User: What surface of the target does this binder cover?

Advisor: The target is a bacterial SDR family oxidoreductase. The binder, a 65-residue miniprotein, pairs its third strand with an exposed target strand and lays its helix against a neighboring, partly hydrophobic target helix. Every gain, loss or unchanged result described here, like every structure, is a computational estimate rather than a measurement.

User: Here is the target sequence: MKSLKNNLNMNSSIVNIASTRAFMSQRNSESYAASKGGLVALTHALSISLKGKSRVNCISPGWIDVSNNEISKSDKLQHPIERVGKPEDIAEMVMFLCSDKGSFIDGENIIIDGGMSKLMIYHGDNNWKYGMEE

And here is the starting binder, our first template: RLEIFTIKVGDITVVIFIETFESDDGKGEFSNVQVIVRNKDPGPDPKDARELFERATEVFKHMNF

Structure prediction before any mutation:
């Protein structure tokens, strides 16, 4: 909490919550993808329009676990950081971006996904398999 | 639907807008979230900053990311 004490010194700051799904997709998710992609684009447009009045940034989270259910080892290991994200991970970045410490960040999209979206997966490599079932 | 949460701690106001949509396949929902932070002065009390963090975290725990 010490860093948050001194980091809330802006007149205003805006953070949009997008998703890594703005640039990665599953089937049948077109409106979700369009919505999150739109938020990323809207962020830098607003950043410019609100020059001198507010900074505008967005966060693109990966998988954030909000359940009390056990997370499998495989799901954790799919993340280079070896854990799934938590709501606190989002809150920490929001507070940082809105603080004095984030004061030179404007119009940016910050991915917080534990590195998951940087992992290249090829069918058949390292026992990764695409399903053959219907 | 639109949900609005307002958190005021000391001189800091945080407004969280949550707009929830039905997914393309009708089997779930997703949300767009915008957080607006306004403060009057720098350097809030440490208790205020801690409280703000905790309350914002509680809001995020109920979201589908």
């Amino acid at each position: 909490m010490k860093s948050l004490k001194n980091n809330l010194n802006m007149n205003s700051s805006i953070v949009n919550i997008a998703s890594t799904r703005a640039f990665m997709s599953q089937r049948n998710s077109e409106s979700y993808a369009a919505s999150k992609g739109g938020l990323v684009a809207l962020t830098h447009a607003l950043s410019i329009s609100l020059k001198g009045k507010s900074r505008v940034n967005c966060i693109s989270p990966g998988w954030i676990d909000v359940s009390n259910n056990e997370i499998s080892k495989s799901d954790k290991l799919q993340h280079p950081i070896e854990r799934v994200g938590k709501p606190e991970d989002i809150a920490e970045m929001v507070m940082f971006l809105c603080s004095d410490k984030g004061s030179f960040i404007d119009g940016e999209n910050i991915i917080i996904d534990g590195g998951m979206s940087k992992l290249m997966i090829y069918h058949g490599d390292n026992n990764w398999k695409y399903g053959m079932e219907e | 639907r639109l949900e609005i949460f307002t958190i005021k701690v000391g001189d800091i106001t945080v407004v969280i807008f949550i707009e929830t949509f039905e997914s393309d396949d009708g089997k779930g929902e997703f949300s767009n979230v915008q957080v607006i932070v306004r403060n009057k002065d720098p350097g809030p009390d440490p208790k205020d900053a801690r409280e703000l963090f905790e309350r914002a975290t509680e809001v995020f725990k109920h979201m589908n990311f």

Does Phe30Glu+Asn39Leu leave the binder's affinity intact?

Advisor: Yes, predicted affinity is about the same. Glu30 keeps the phenylalanine's contact with target Tyr32 but loses Ser35, while Leu39 reaches target Cys98, where asparagine only grazed Asn9 and Asn11. The two strand changes may offset each other. The template stays.

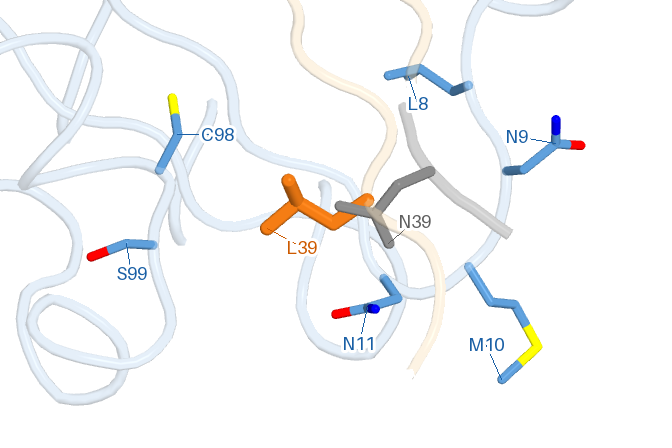
Asn39Leu, with the old side chain gray, the new one orange, and target residues including Asn11 and Cys98 blue. Each close-up shows one of several predicted models, with close polar atoms joined by dashes; the text counts only contacts that most of the models share.

User: Could Val37Tyr+Asn39Ser cost the binder some of its grip?

Advisor: No, the modelled grip tightens greatly, and this becomes the template. Tyr37 keeps valine's backbone hydrogen bond to target Ser13 and its contact with Cys98, and also packs against Ser13. Ser39 adds backbone pairing with target Asn11. Fuller packing and longer strand pairing could both contribute.

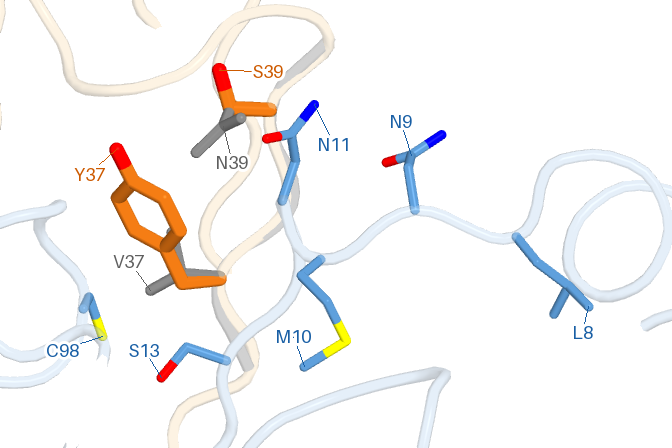
Val37Tyr+Asn39Ser beside target Asn11, Ser13 and Cys98.

User: How's binding affected by Tyr37Ser+Lys40His?

Advisor: Very negatively, in the prediction. Ser37 retains the backbone bond but no longer packs against target Ser13, and loop residue 40 trades a hydrogen bond with target Asn11 for contact with Met10. Together with the previous step, this suggests that the large ring matters, though His40 may share the blame.

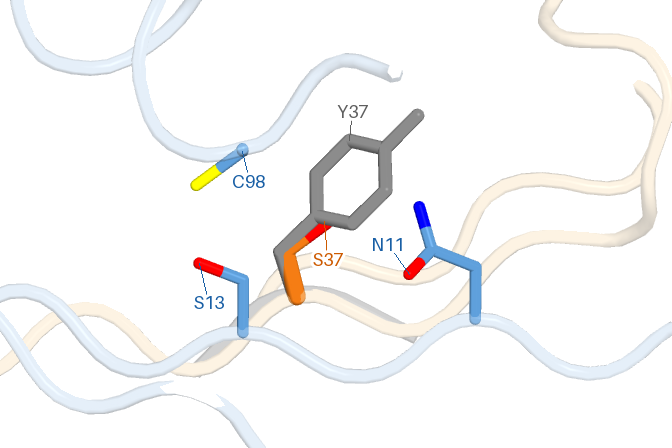
Tyr37Ser near target Asn11, Ser13 and Cys98.

User: Is affinity preserved with Ile36Tyr+Arg38His?

Advisor: Yes, computed affinity holds. Tyr36 rests on target Ile14 as isoleucine did, and His38 hydrogen-bonds to target Ser12, which arginine only brushed. An extra bond on the strand need not help, perhaps because it replaces bonds to water. Neither substitution is kept.

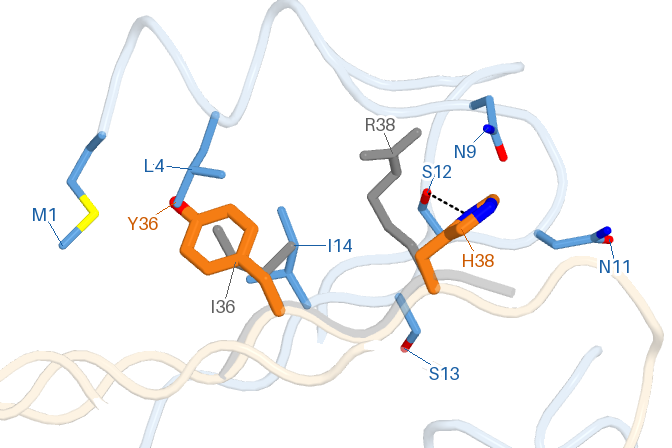
Ile36Tyr+Arg38His alongside target Ser12, Ser13 and Ile14.

User: Might Asn32Arg+Val35Ile loosen the binder's hold?

Advisor: Yes, the predicted hold loosens, so the template stands. Ile35 adds packing against target Val15, Ile17 and Val94, but Arg32 loses asparagine's hydrogen bonds to target Ser35 and Lys36. Binder Asp24 also loses some loop contacts. A long, positive side chain plausibly suits a site beside lysine poorly.

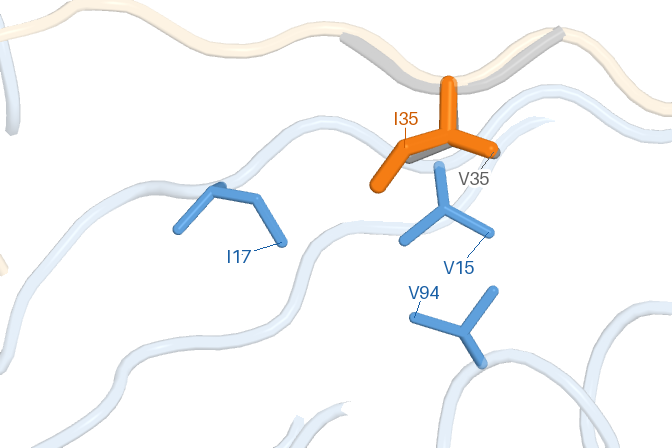
Val35Ile among target Val15, Ile17 and Val94.

User: What does Arg38Asn+Lys40Gly do to binding?

Advisor: It is expected to weaken it. Asn38 gains hydrogen bonds to target Asn9 and Ser12, while Gly40 loses the backbone bond to target Asn11. Glycine may make the loop too flexible, but the pair leaves the cause open. Both are dropped.

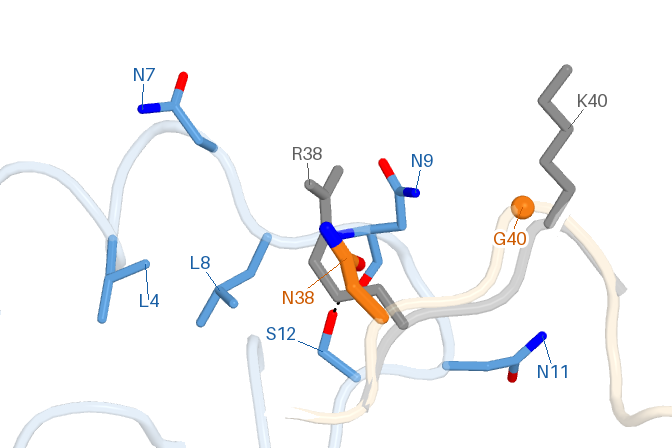
Arg38Asn+Lys40Gly near target Asn9, Asn11 and Ser12.

User: Does Phe30Tyr+Leu52Val leave affinity where it is?

Advisor: No, predicted affinity actually increases, and both join the template. Tyr30 covers target Tyr32 and Ser35 as phenylalanine did, and on the binder's helix Val52 settles against target Met95, which leucine hardly reached. The added hydroxyl may suit its partly polar surroundings, or valine may fit more snugly.

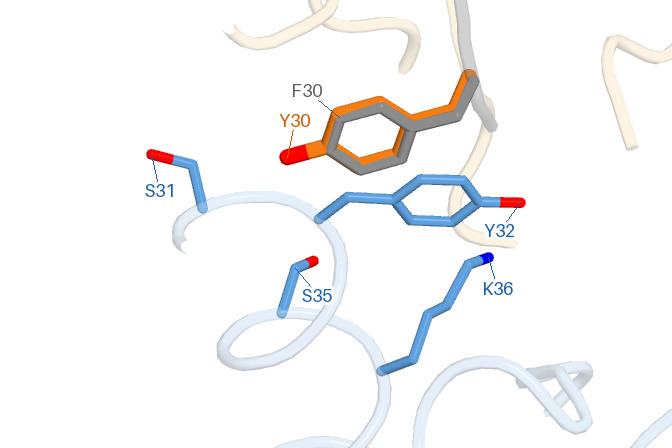
Phe30Tyr beside target Tyr32, Ser35 and Lys36.

User: Could Ala49Arg+Phe65Glu cost some grip?

Advisor: No, the modelled grip stays as before, as does the template. Glu65, at the binder's tail, gives up the ring's contacts with target Pro61, Ile64, Val66 and Ile90. Meanwhile Arg49 leans on target Met95, and binder Met63 picks up target Ile90. Either these compensate or the terminal ring contributes little.

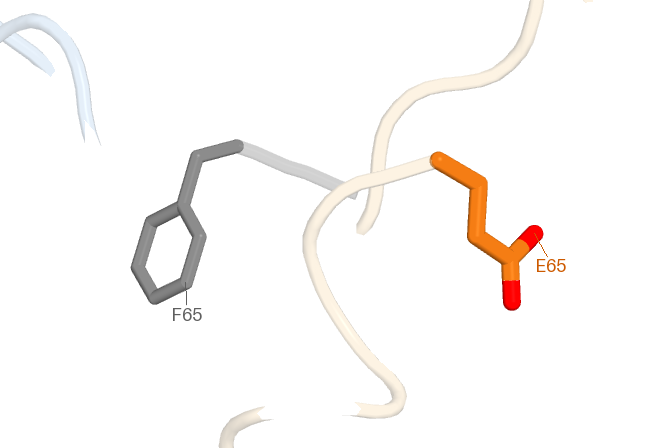
Phe65Glu, with the old binder laid onto the new pose and no target residue close enough to draw.

User: How's binding affected by Ser39His+Lys61Thr?

Advisor: It isn't, really, by the prediction, so neither is adopted. His39 preserves backbone pairing with target Asn11 and adds packing there, while Thr61 meets target Pro87 as lysine did. Strand pairing uses main-chain atoms, which may explain the tolerance at 39.

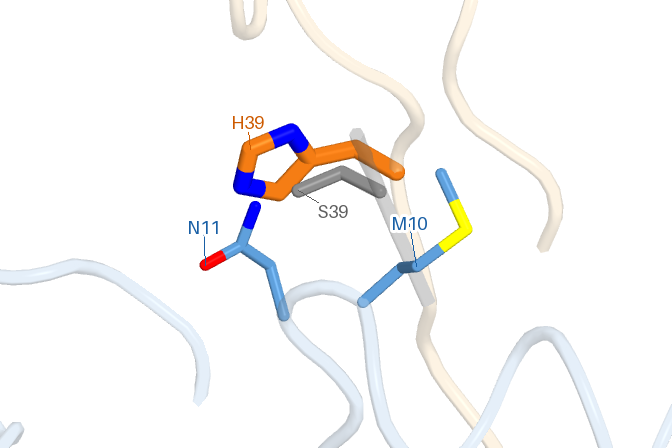
Ser39His next to target Met10 and Asn11.

User: Does affinity survive Asn32Tyr+Phe53Gln unchanged?

Advisor: No, computed affinity drops, and the pair is set aside. Tyr32 on the binder still touches target Leu39 but lacks the hydrogen bonds to Ser35 and Lys36, and binder Asp24 again loses contacts. On the helix, Gln53 gives up target Glu88 while bonding to Glu92. The polar losses around position 32 are a recurring suspect.

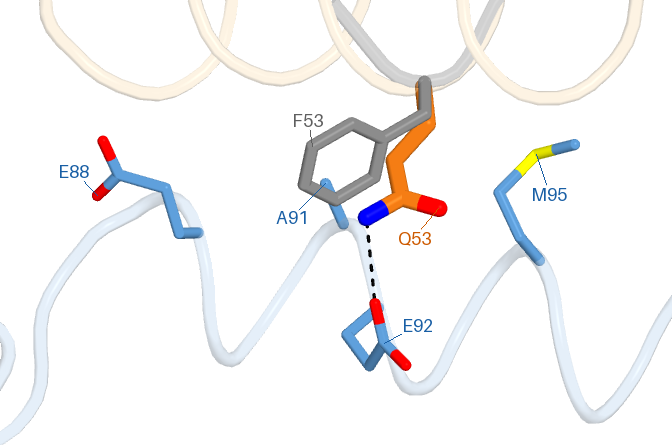
Phe53Gln facing target Glu88, Ala91, Glu92 and Met95.

User: Could Asn32Trp+Ala49Ile weaken the grip?

Advisor: Yes, the predicted grip loosens, leaving the template in place. Trp32 keeps a hydrogen bond to target Ser35 but loses the one to Lys36. Ile49, like alanine, only skims target Met95, so replacing the small, polar asparagine is the likelier cause.

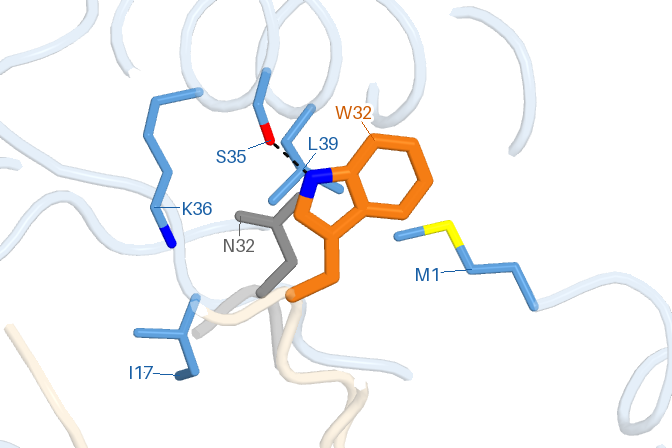
Asn32Trp near target Ser35, Lys36 and Leu39.

User: How does binding respond to Tyr30Leu+Phe53Gly?

Advisor: Negatively, as modelled, so both rings stay. Leu30 loses contact with target Ser35, and Gly53 gives up nearly all the packing across target Glu88, Ala91, Glu92 and Met95. Glycine also tends to destabilize helices, which could add to the cost.

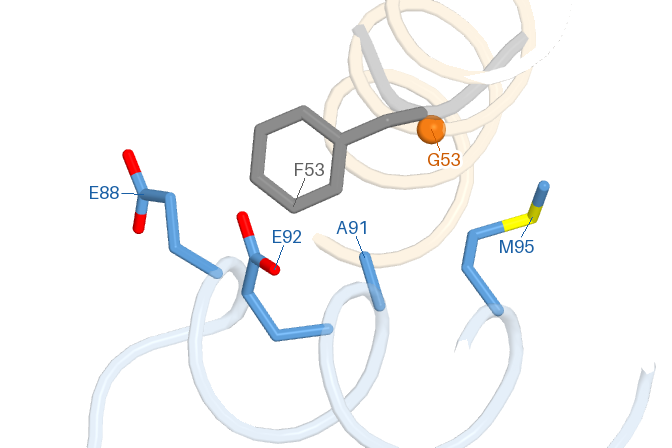
Phe53Gly opposite target Glu88, Ala91, Glu92 and Met95.

User: Does Gly43Val+Ala56Ile leave affinity intact?

Advisor: Predicted affinity actually rises, making this the template. Val43 in the loop rests against target Asp100, which glycine scarcely met, and Ile56 on the helix reaches target Ala91, where alanine had no lasting contact. Both plausibly fill unused space, though their shares cannot be separated.

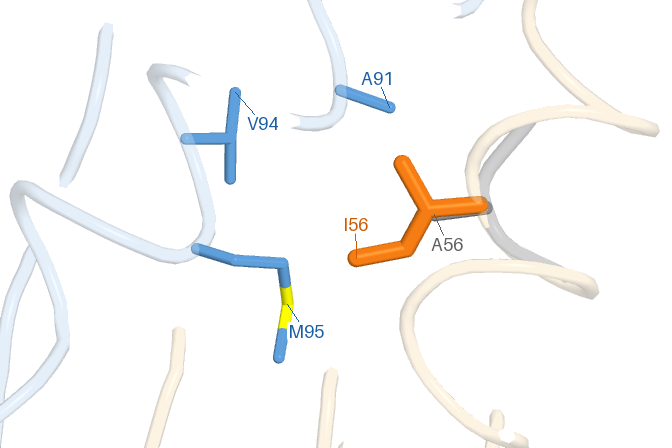
Ala56Ile beside target Ala91, Val94 and Met95.

User: Might Lys40Ile+Phe53Asn cost the binder some hold?

Advisor: No, the computed hold is much the same. Ile40 loses the backbone bond to target Asn11. Asn53 covers less of the target helix but keeps Met95 and hydrogen-bonds to Glu92, which may compensate. The ring thus seems replaceable in this template, although neither substitution is carried forward.

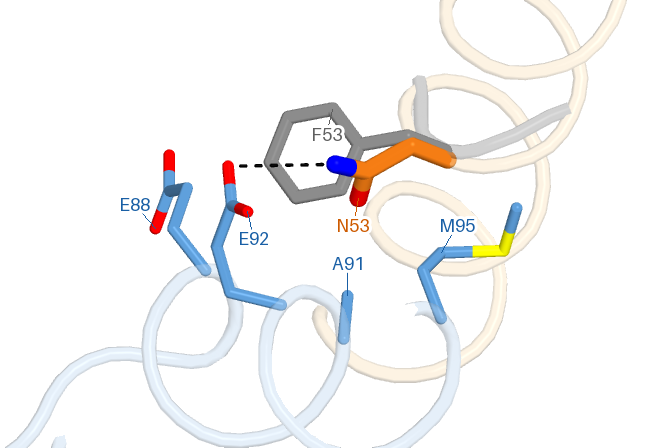
Phe53Asn near target Glu88, Ala91, Glu92 and Met95.

User: How's binding affected by Thr57Tyr+Asn64Val?

Advisor: Hardly at all, in the prediction, and the template is unchanged. Tyr57 lies against target Pro87 and Glu88 just as threonine did, and Val64 in the tail loses only a glancing contact with target Val66. The larger helix residue apparently finds little more to hold.

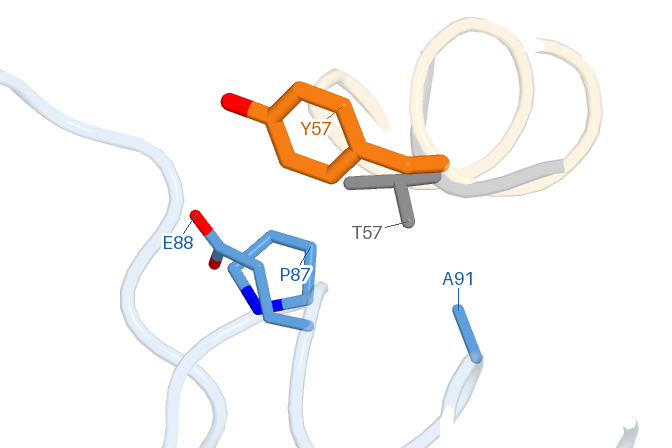
Thr57Tyr beside target Pro87, Glu88 and Ala91.

User: Is affinity maintained with Ile36Asp+Pro42Thr?

Advisor: Yes, expected affinity is intact, with no change of template. Asp36 largely gives up packing against target Ile14, and loop residue 42 shifts from target Asn11 to Asp100. Since tyrosine is also tolerated at 36, that side chain probably matters little.

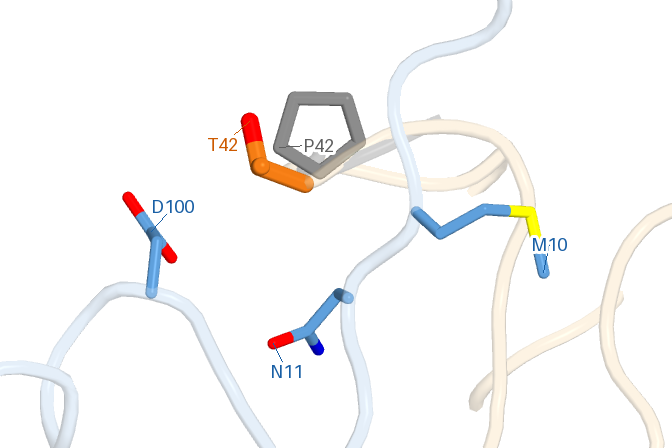
Pro42Thr near target Met10, Asn11 and Asp100.

User: Could Arg1Ser+Val33Ala cost some grip on the target?

Advisor: No, the predicted grip tightens, and both are kept. Position 1 has no stable target contact either way, and Ala33 retains valine's backbone pairing and packing with target Ile17. Binder Phe60 and Met63 now also reach that isoleucine, so alanine may make room for them. The substituted residues' own contacts don't explain the gain.

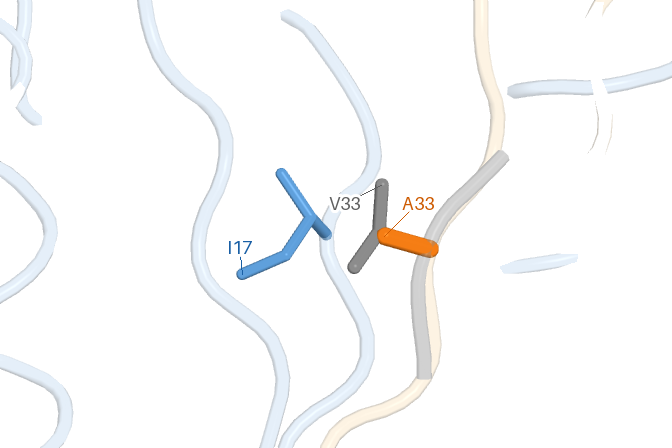
Val33Ala next to target Ile17.

User: Which design ranks highest overall?

Advisor: That last template, which is predicted to bind far better than the start. It carries Arg1Ser+Phe30Tyr+Val33Ala+Val37Tyr+Asn39Ser+Gly43Val+Leu52Val+Ala56Ile.

Its sequence is: SLEIFTIKVGDITVVIFIETFESDDGKGEYSNAQVIYRSKDPVPDPKDAREVFERITEVFKHMNF

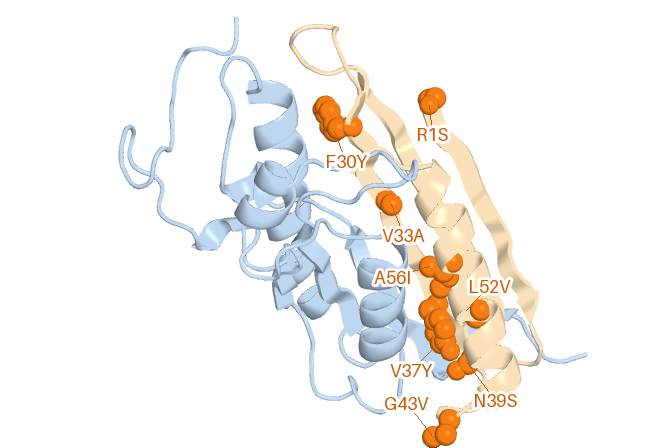
The final complex, with the target pale blue, the binder pale orange, and side chains that differ from the start as orange spheres.

User: What does this target want from a binder?

Advisor: The predictions favor a strand whose positions 33, 35, 37 and 39 pair with the backbone of target Ile17, Val15, Ser13 and Asn11. Side-chain preferences are inferences, since substitutions come in pairs. They point to tyrosine at 37 near target Met95 and Cys98, tyrosine at 30 against target Tyr32 and Ser35, a small residue at 33, and asparagine at 32 bonding to target Ser35 and Lys36.

Beyond the strand, they favor hydrophobic cover for target Ala91, Val94 and Met95 from binder Val52, Phe53, Ile56 and Phe60, with Val43 reaching target Asp100. Binder positions 36, 57, 61 and 65 look tolerant, and 53 can accept asparagine. They argue against bulky replacements at 32, serine at 37, and glycine at 40 or 53.